# Editing a minibinder against a DUF1292 protein

How do you grip a surface where oily side chains sit among charged ones? Nonpolar groups benefit from being covered, while charged and polar groups need good partners to replace the water they lose. That is the problem at this site on a DUF1292 domain-containing protein from Eubacteriales, where β-strands lie beside a helix.

The target sequence, which may be one domain of the protein: MLLREFVIDSHVIRLSEIDNNFVAEVANNDGEKLLYREFSDYEPIKDSFNQIIEEYEAEKIGIDRVLEILENTKS

The starting design, an 87-residue minibinder: MRGRAVLGGNPDRREEEIDGYEVVIQAHREPDDDDEVLAIAEIRDRRDPRRAFFVGVFARSIEEGFELARAKARKRIAREEAKRARQ

All structures and binding outcomes here come from computation, and none has been measured. A script chooses the edits, and each trial makes one on the best design so far, the current lead.

At the start, the binder's first strand and its flanking residues form backbone hydrogen bonds with target L3, E5 and V7. Its fifth strand lies against the target's helix, a loop reaches toward target Y42, and its own helix approaches target E57 and E59.

## Trial 1: F58W

Binder F58, on the fifth strand, rests against N50 in the target's helix. Replacing it with tryptophan is predicted to strengthen binding.

W58 still touches target N50, now hydrogen-bonds to it, and reaches target I53 and E54. Binder L38 also gains contact with target I53. Tryptophan offers both a broader ring and an NH donor, which probably suits this partly polar patch. F58W is carried forward.

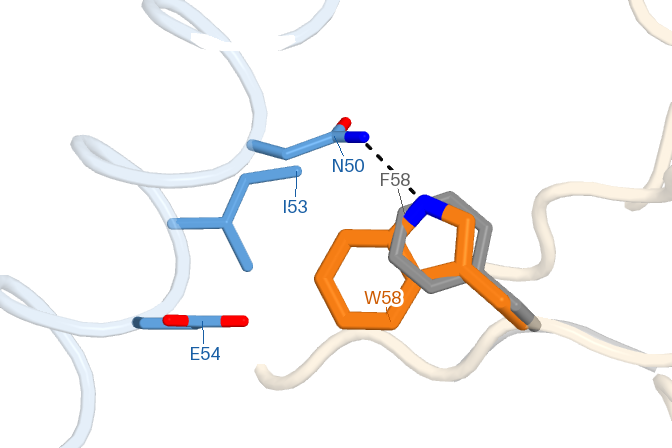
F58W beside target N50, I53 and E54, with the old side chain in gray, the new one in orange and target residues in blue. Throughout, dashed lines are the polar contacts of just the one model drawn; the text follows the consensus of the predictions, so the two can differ.

## Trial 2: E80D

In the binder's helix, E80 sits near another negative charge, target E59. Shortening it to aspartate leaves predicted binding about the same.

D80 has no lasting contact with the target, so any repulsion the edit relieves was probably minor. The current lead keeps E80.

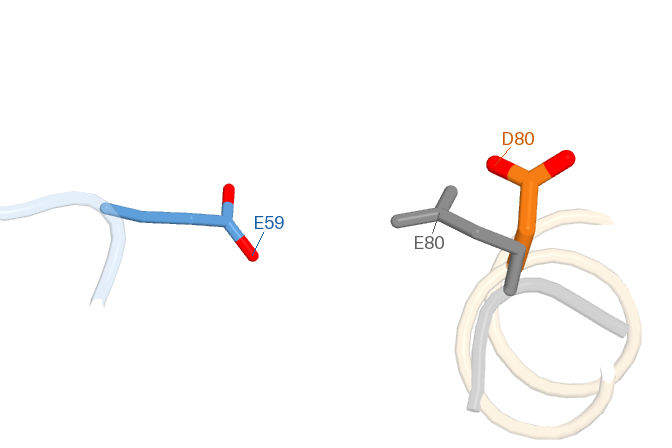
E80D near target E59.

## Trial 3: D32K

Binder loop residue D32 touches target Y42 and forms a salt bridge with target K46. Reversing its charge with lysine is predicted to weaken binding.

K32 pairs with target E17 instead and lies against target F22 and Y42, while binder L38 loses target I53. The new salt bridge may not repay the cost of placing a positive charge near target K46. The edit is dropped.

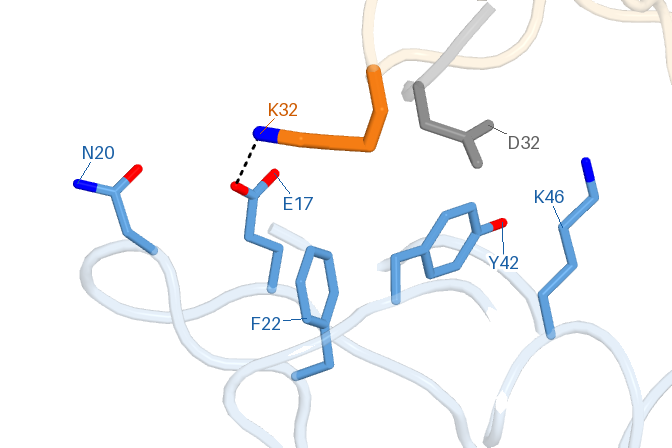
D32K among target E17, N20, F22, Y42 and K46.

## Trial 4: E30N

In the same loop, binder E30 forms a salt bridge with target R4 and both touches and hydrogen-bonds to target Y42. With the shorter, neutral asparagine here, binding is predicted to weaken sharply.

The variant cannot be placed reliably on the target, so there are no new contacts to read. Losing the negative charge beside target R4 is a plausible cause. E30 stays.

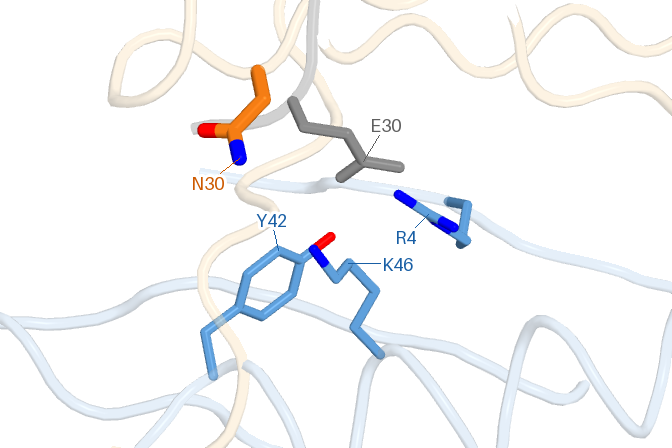
E30N overlaid on the earlier design's pose, with target R4, Y42 and K46.

## Trial 5: L38K

Binder L38, on the fourth strand, contacts target R4 and I53. A lysine in its place is predicted to weaken binding greatly.

No dependable complex emerges. Leucine can lie along the hydrocarbon stem of an arginine, whereas lysine brings a second positive charge, which probably makes it a poor neighbor for target R4. The current lead is unchanged.

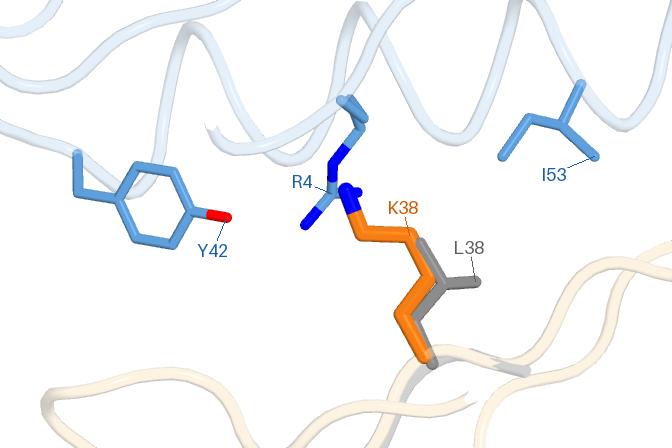
L38K superimposed on the earlier design's pose, beside target R4, Y42 and I53.

## Trial 6: A5F

The methyl group of binder A5, on the first strand, meets target F6. Enlarging this residue to phenylalanine is predicted to weaken binding by a wide margin.

Binder F5 touches target F6 and I53, and binder R76 gains a salt bridge with target E59. However, binder R4, L38 and I40 lose their side-chain contacts with target V7, I53 and F6, respectively. The ring seems to make room for itself by displacing its neighbors. A5 is retained.

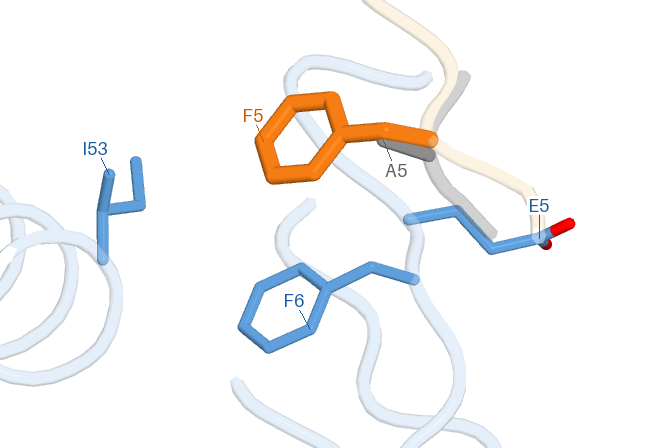
A5F with target E5, F6 and I53.

## Trial 7: D32V

This edit puts valine in place of binder D32, the loop residue that touches target Y42 and pairs with target K46. The swap is predicted to strengthen binding.

V32 nestles against target L3, F22 and Y42. Binder P31 trades target Y42 for target M1, binder W58 gains target K46, and binder L38 and W58 both lose target I53.

Valine and lysine each give up the original salt bridge, so that loss cannot explain their opposite outcomes. More likely, this cluster of a leucine and two aromatic rings prefers a compact nonpolar partner. D32V joins F58W in the current lead.

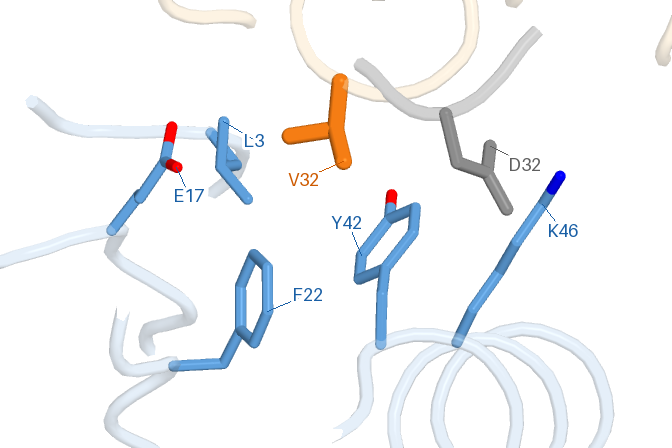
D32V among target L3, E17, F22, Y42 and K46.

## Trial 8: R50S

Binder R50 lies in a loop and makes no persistent contact with the target. Changing it to serine is predicted to have little effect on binding.

S50 does not engage the target either, which probably explains why size and charge matter so little in this swap. The edit is not kept.

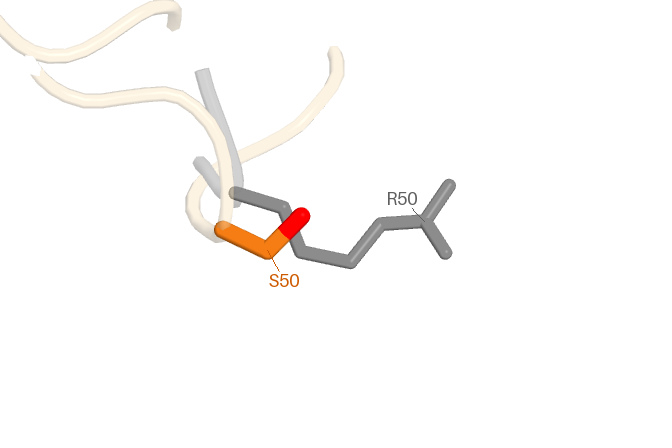
R50S, with no target residue near enough to draw.

## Trial 9: I40T

On the fourth strand, binder I40 leans on the ring of target F6. Threonine at this position is predicted to weaken binding severely.

The modelled arrangement of the two proteins becomes uncertain. Threonine branches as isoleucine does, but it is smaller and carries a hydroxyl, so it probably covers the aromatic ring less well. I40 stays.

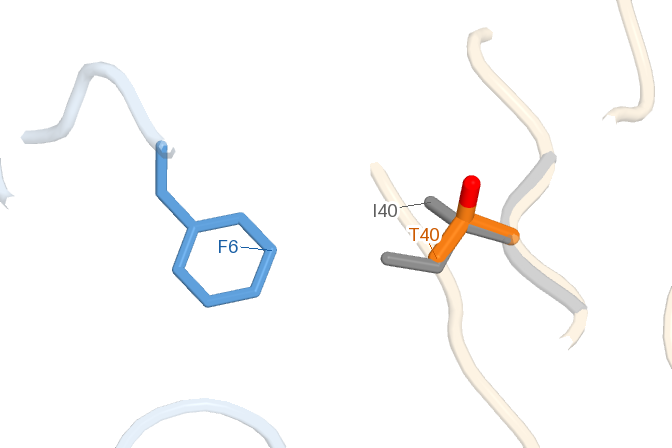
I40T laid onto the earlier design's pose, next to target F6.

## Trial 10: H28W

Binder H28, on the third strand, only grazes target L3. When it becomes tryptophan, binding is predicted to weaken substantially.

W28 makes fuller contact with target L3 and binder W58 gains target R4, but binder P31 loses target L3. The large ring may compete with the neighboring loop, though the contacts do not explain so large a drop. The current lead keeps H28.

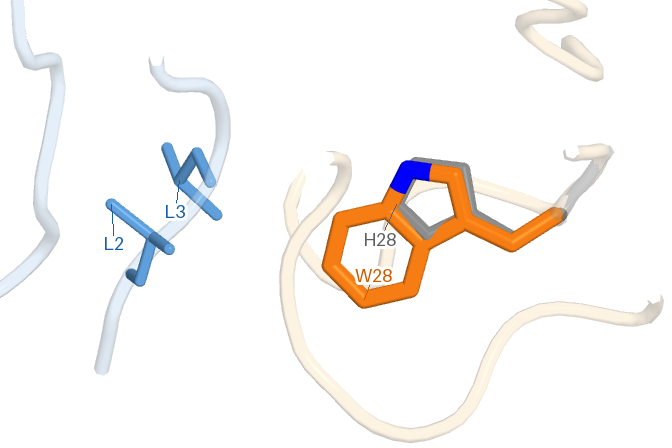
H28W beside target L2 and L3.

## Trial 11: V55I

Binder V55 sits on the fifth strand against target E57, and isoleucine lengthens it by one carbon. This is predicted to weaken binding greatly.

There is no trustworthy bound structure to show why. The position may have little spare room, either toward the target or within the binder's own fold. V55 remains.

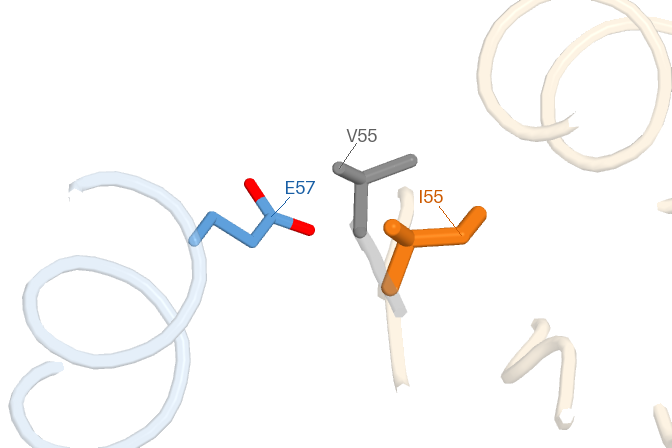
V55I with target E57.

## Trial 12: I40K

Binder I40, the fourth-strand neighbor of target F6, now becomes lysine. The prediction is much weaker binding.

As with threonine, the binder finds no convincing placement. Two quite different polar replacements give the same result, which suggests that target F6 needs nonpolar cover from this position. The edit is discarded.

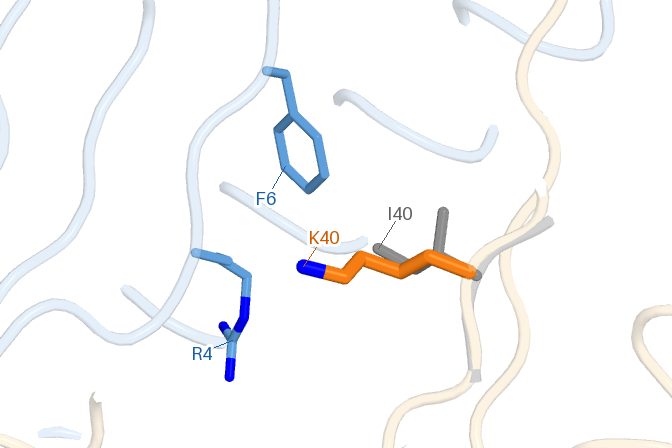
I40K overlaid on the earlier design's pose, with target R4 and F6.

## Trial 13: L38D

In the current lead, binder L38 lies against target R4. Substituting the negatively charged aspartate is predicted to weaken binding sharply.

Although an acid could in principle pair with arginine, no reliable complex is obtained. With both charges faring poorly here, leucine's shape and nonpolar surface look like the useful features. L38 is kept.

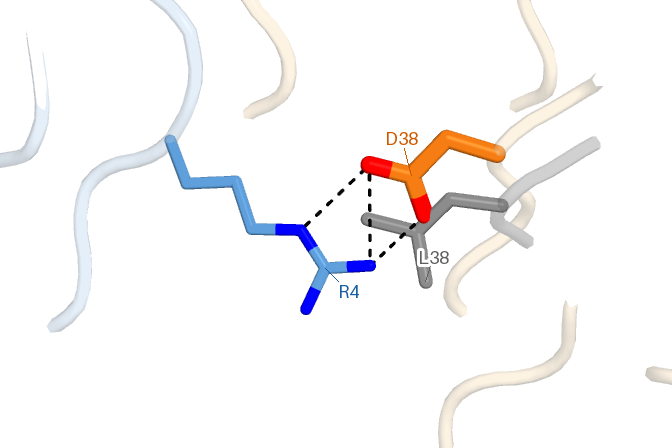
L38D next to target R4.

## Trial 14: W58E

Binder W58 now touches target K46 and N50 and hydrogen-bonds to the latter. Exchanging it for glutamate is predicted to weaken binding by a large amount.

E58 still hydrogen-bonds to target N50, but the ring's packing is gone, and binder E30 no longer rests against target Y42. A hydrogen bond alone appears to be no substitute for a broad aromatic surface. W58 stays.

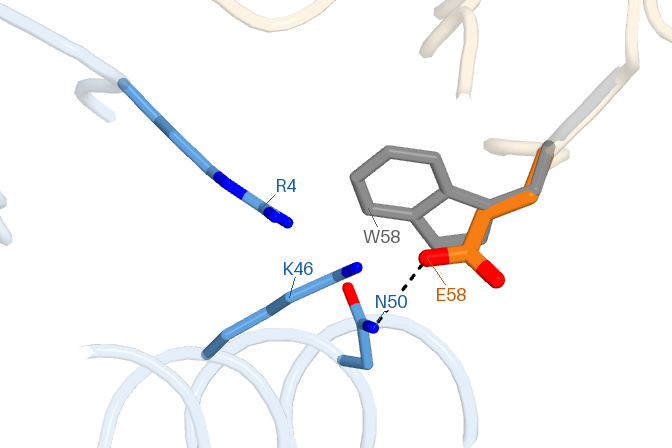
W58E with target R4, K46 and N50.

## Trial 15: G56M

Binder G56, on the fifth strand, has no side chain and meets target E57 through a backbone hydrogen bond. Introducing methionine is predicted to strengthen binding.

M56 preserves that bond and adds contacts with target F6, N50 and I53. Nearby, binder F54 gains contact with target I53 and a backbone hydrogen bond to target Y56. The flexible side chain probably fills space between the target's strand and helix. A5F also reaches target F6 and I53, but at the expense of existing contacts, whereas this edit sacrifices none. G56M enters the current lead.

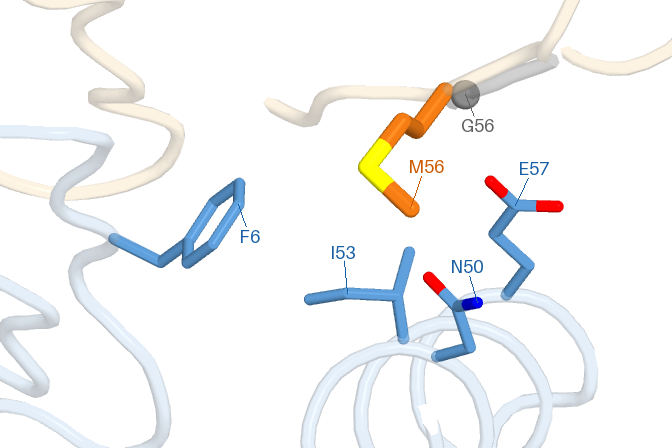
G56M among target F6, N50, I53 and E57.

## Trial 16: L38Q

Binder L38, still against target R4, is changed to the polar but uncharged glutamine. Binding is predicted to weaken greatly.

Q38 touches target R4 and even hydrogen-bonds to it, while binder F54 loses its backbone bond to target Y56. Taken with lysine and aspartate, this suggests that pulling a polar group out of water here costs more than it returns. The edit is dropped.

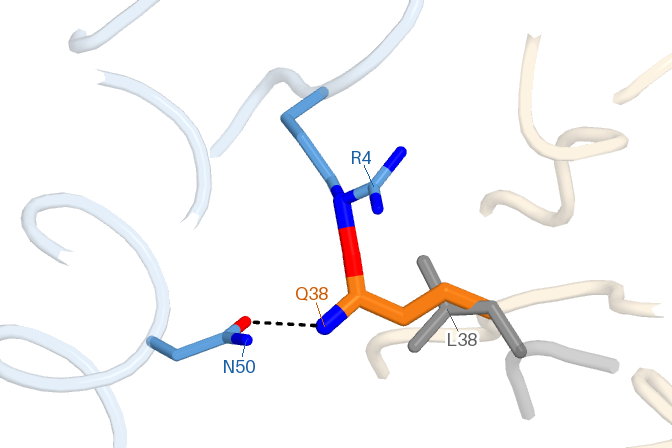
L38Q beside target R4 and N50.

## Trial 17: E30D

Binder E30 pairs with target R4 and contacts target Y42. Aspartate, one carbon shorter with the same charge, is predicted to leave binding essentially unchanged.

D30 keeps the hydrogen bond and packing with target Y42 but loses the salt bridge. Given the result for similarly sized asparagine, the negative charge may matter more than a direct pairing with target R4. The current lead retains E30.

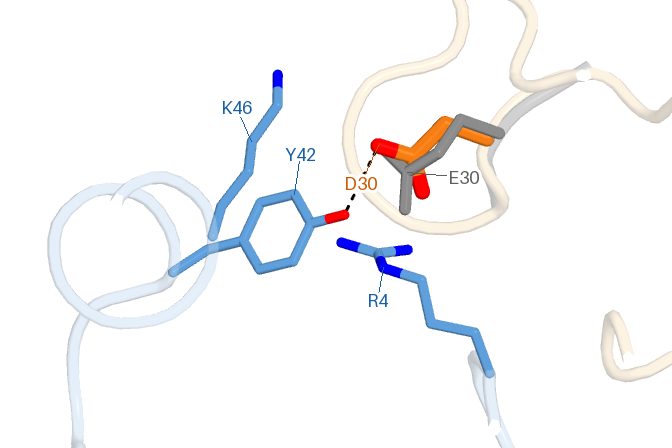
E30D with target R4, Y42 and K46.

## Trial 18: E30I

Here nonpolar isoleucine replaces binder E30, the partner of target R4 and Y42. The edit is predicted to weaken binding severely.

I30 merely brushes target R4 and no longer engages target Y42. Binder M1 also loses target V7, and binder P31 loses target L3. All three replacements fit the idea that this spot needs a carboxylate, even though a nonpolar residue helps just two positions along the loop. E30 is kept.

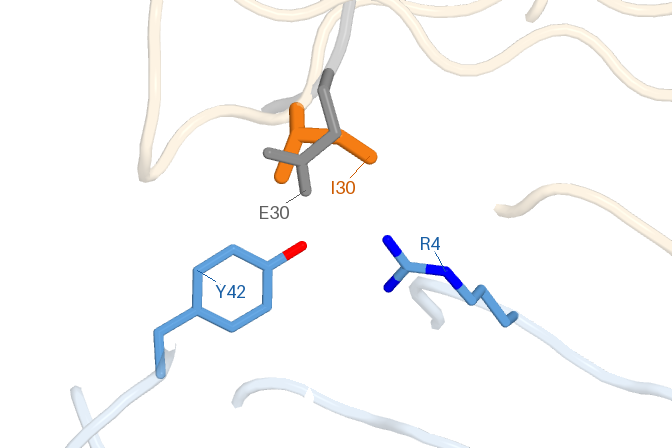
E30I near target R4 and Y42.

## The final design: D32V, G56M and F58W

The best design overall is the one from trial 15: MRGRAVLGGNPDRREEEIDGYEVVIQAHREPVDDDEVLAIAEIRDRRDPRRAFFVMVWARSIEEGFELARAKARKRIAREEAKRARQ

Together, its three edits are predicted to strengthen binding greatly over the starting design, and its interface is modelled with confidence.

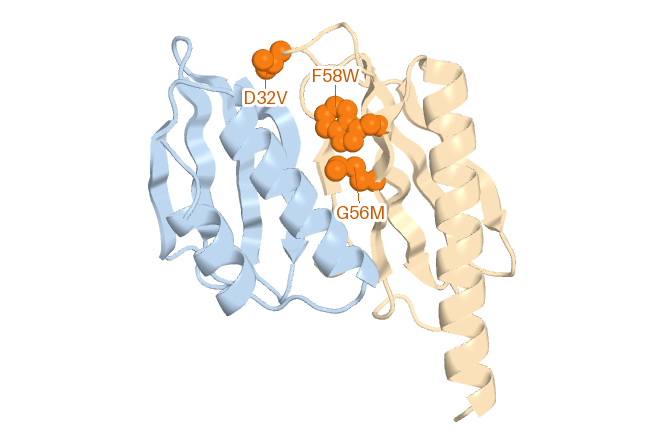
The final complex, with the target in pale blue, the binder in pale orange and the side chains changed by D32V, G56M and F58W as orange spheres.

## What this target wants from a binder

The predictions favor a nonpolar center. Binder A5, I40, F54 and M56 gather around target F6, with F54 and M56 also reaching target I53. Around that center, the preferred binder residues are leucine at 38 against target R4, tryptophan at 58 against target N50, and a compact nonpolar residue at 32 against target L3, F22 and Y42. At binder position 30, near target R4 and Y42, they favor an acid of either length.

The modelled interface also includes backbone pairing with target L3, E5 and V7, a salt bridge from binder E36 to target K46, and basic residues on the binder's helix facing target E57 and E59. No trial tests those interactions directly.

The predictions argue against polar or charged side chains at binder positions 38 and 40, extra bulk at 5, 28 and 55, lysine at 32, glutamate at 58, and loss of the charge at 30. They favor adding nonpolar surface where there appears to be room for it, while keeping the existing packing around target F6 intact.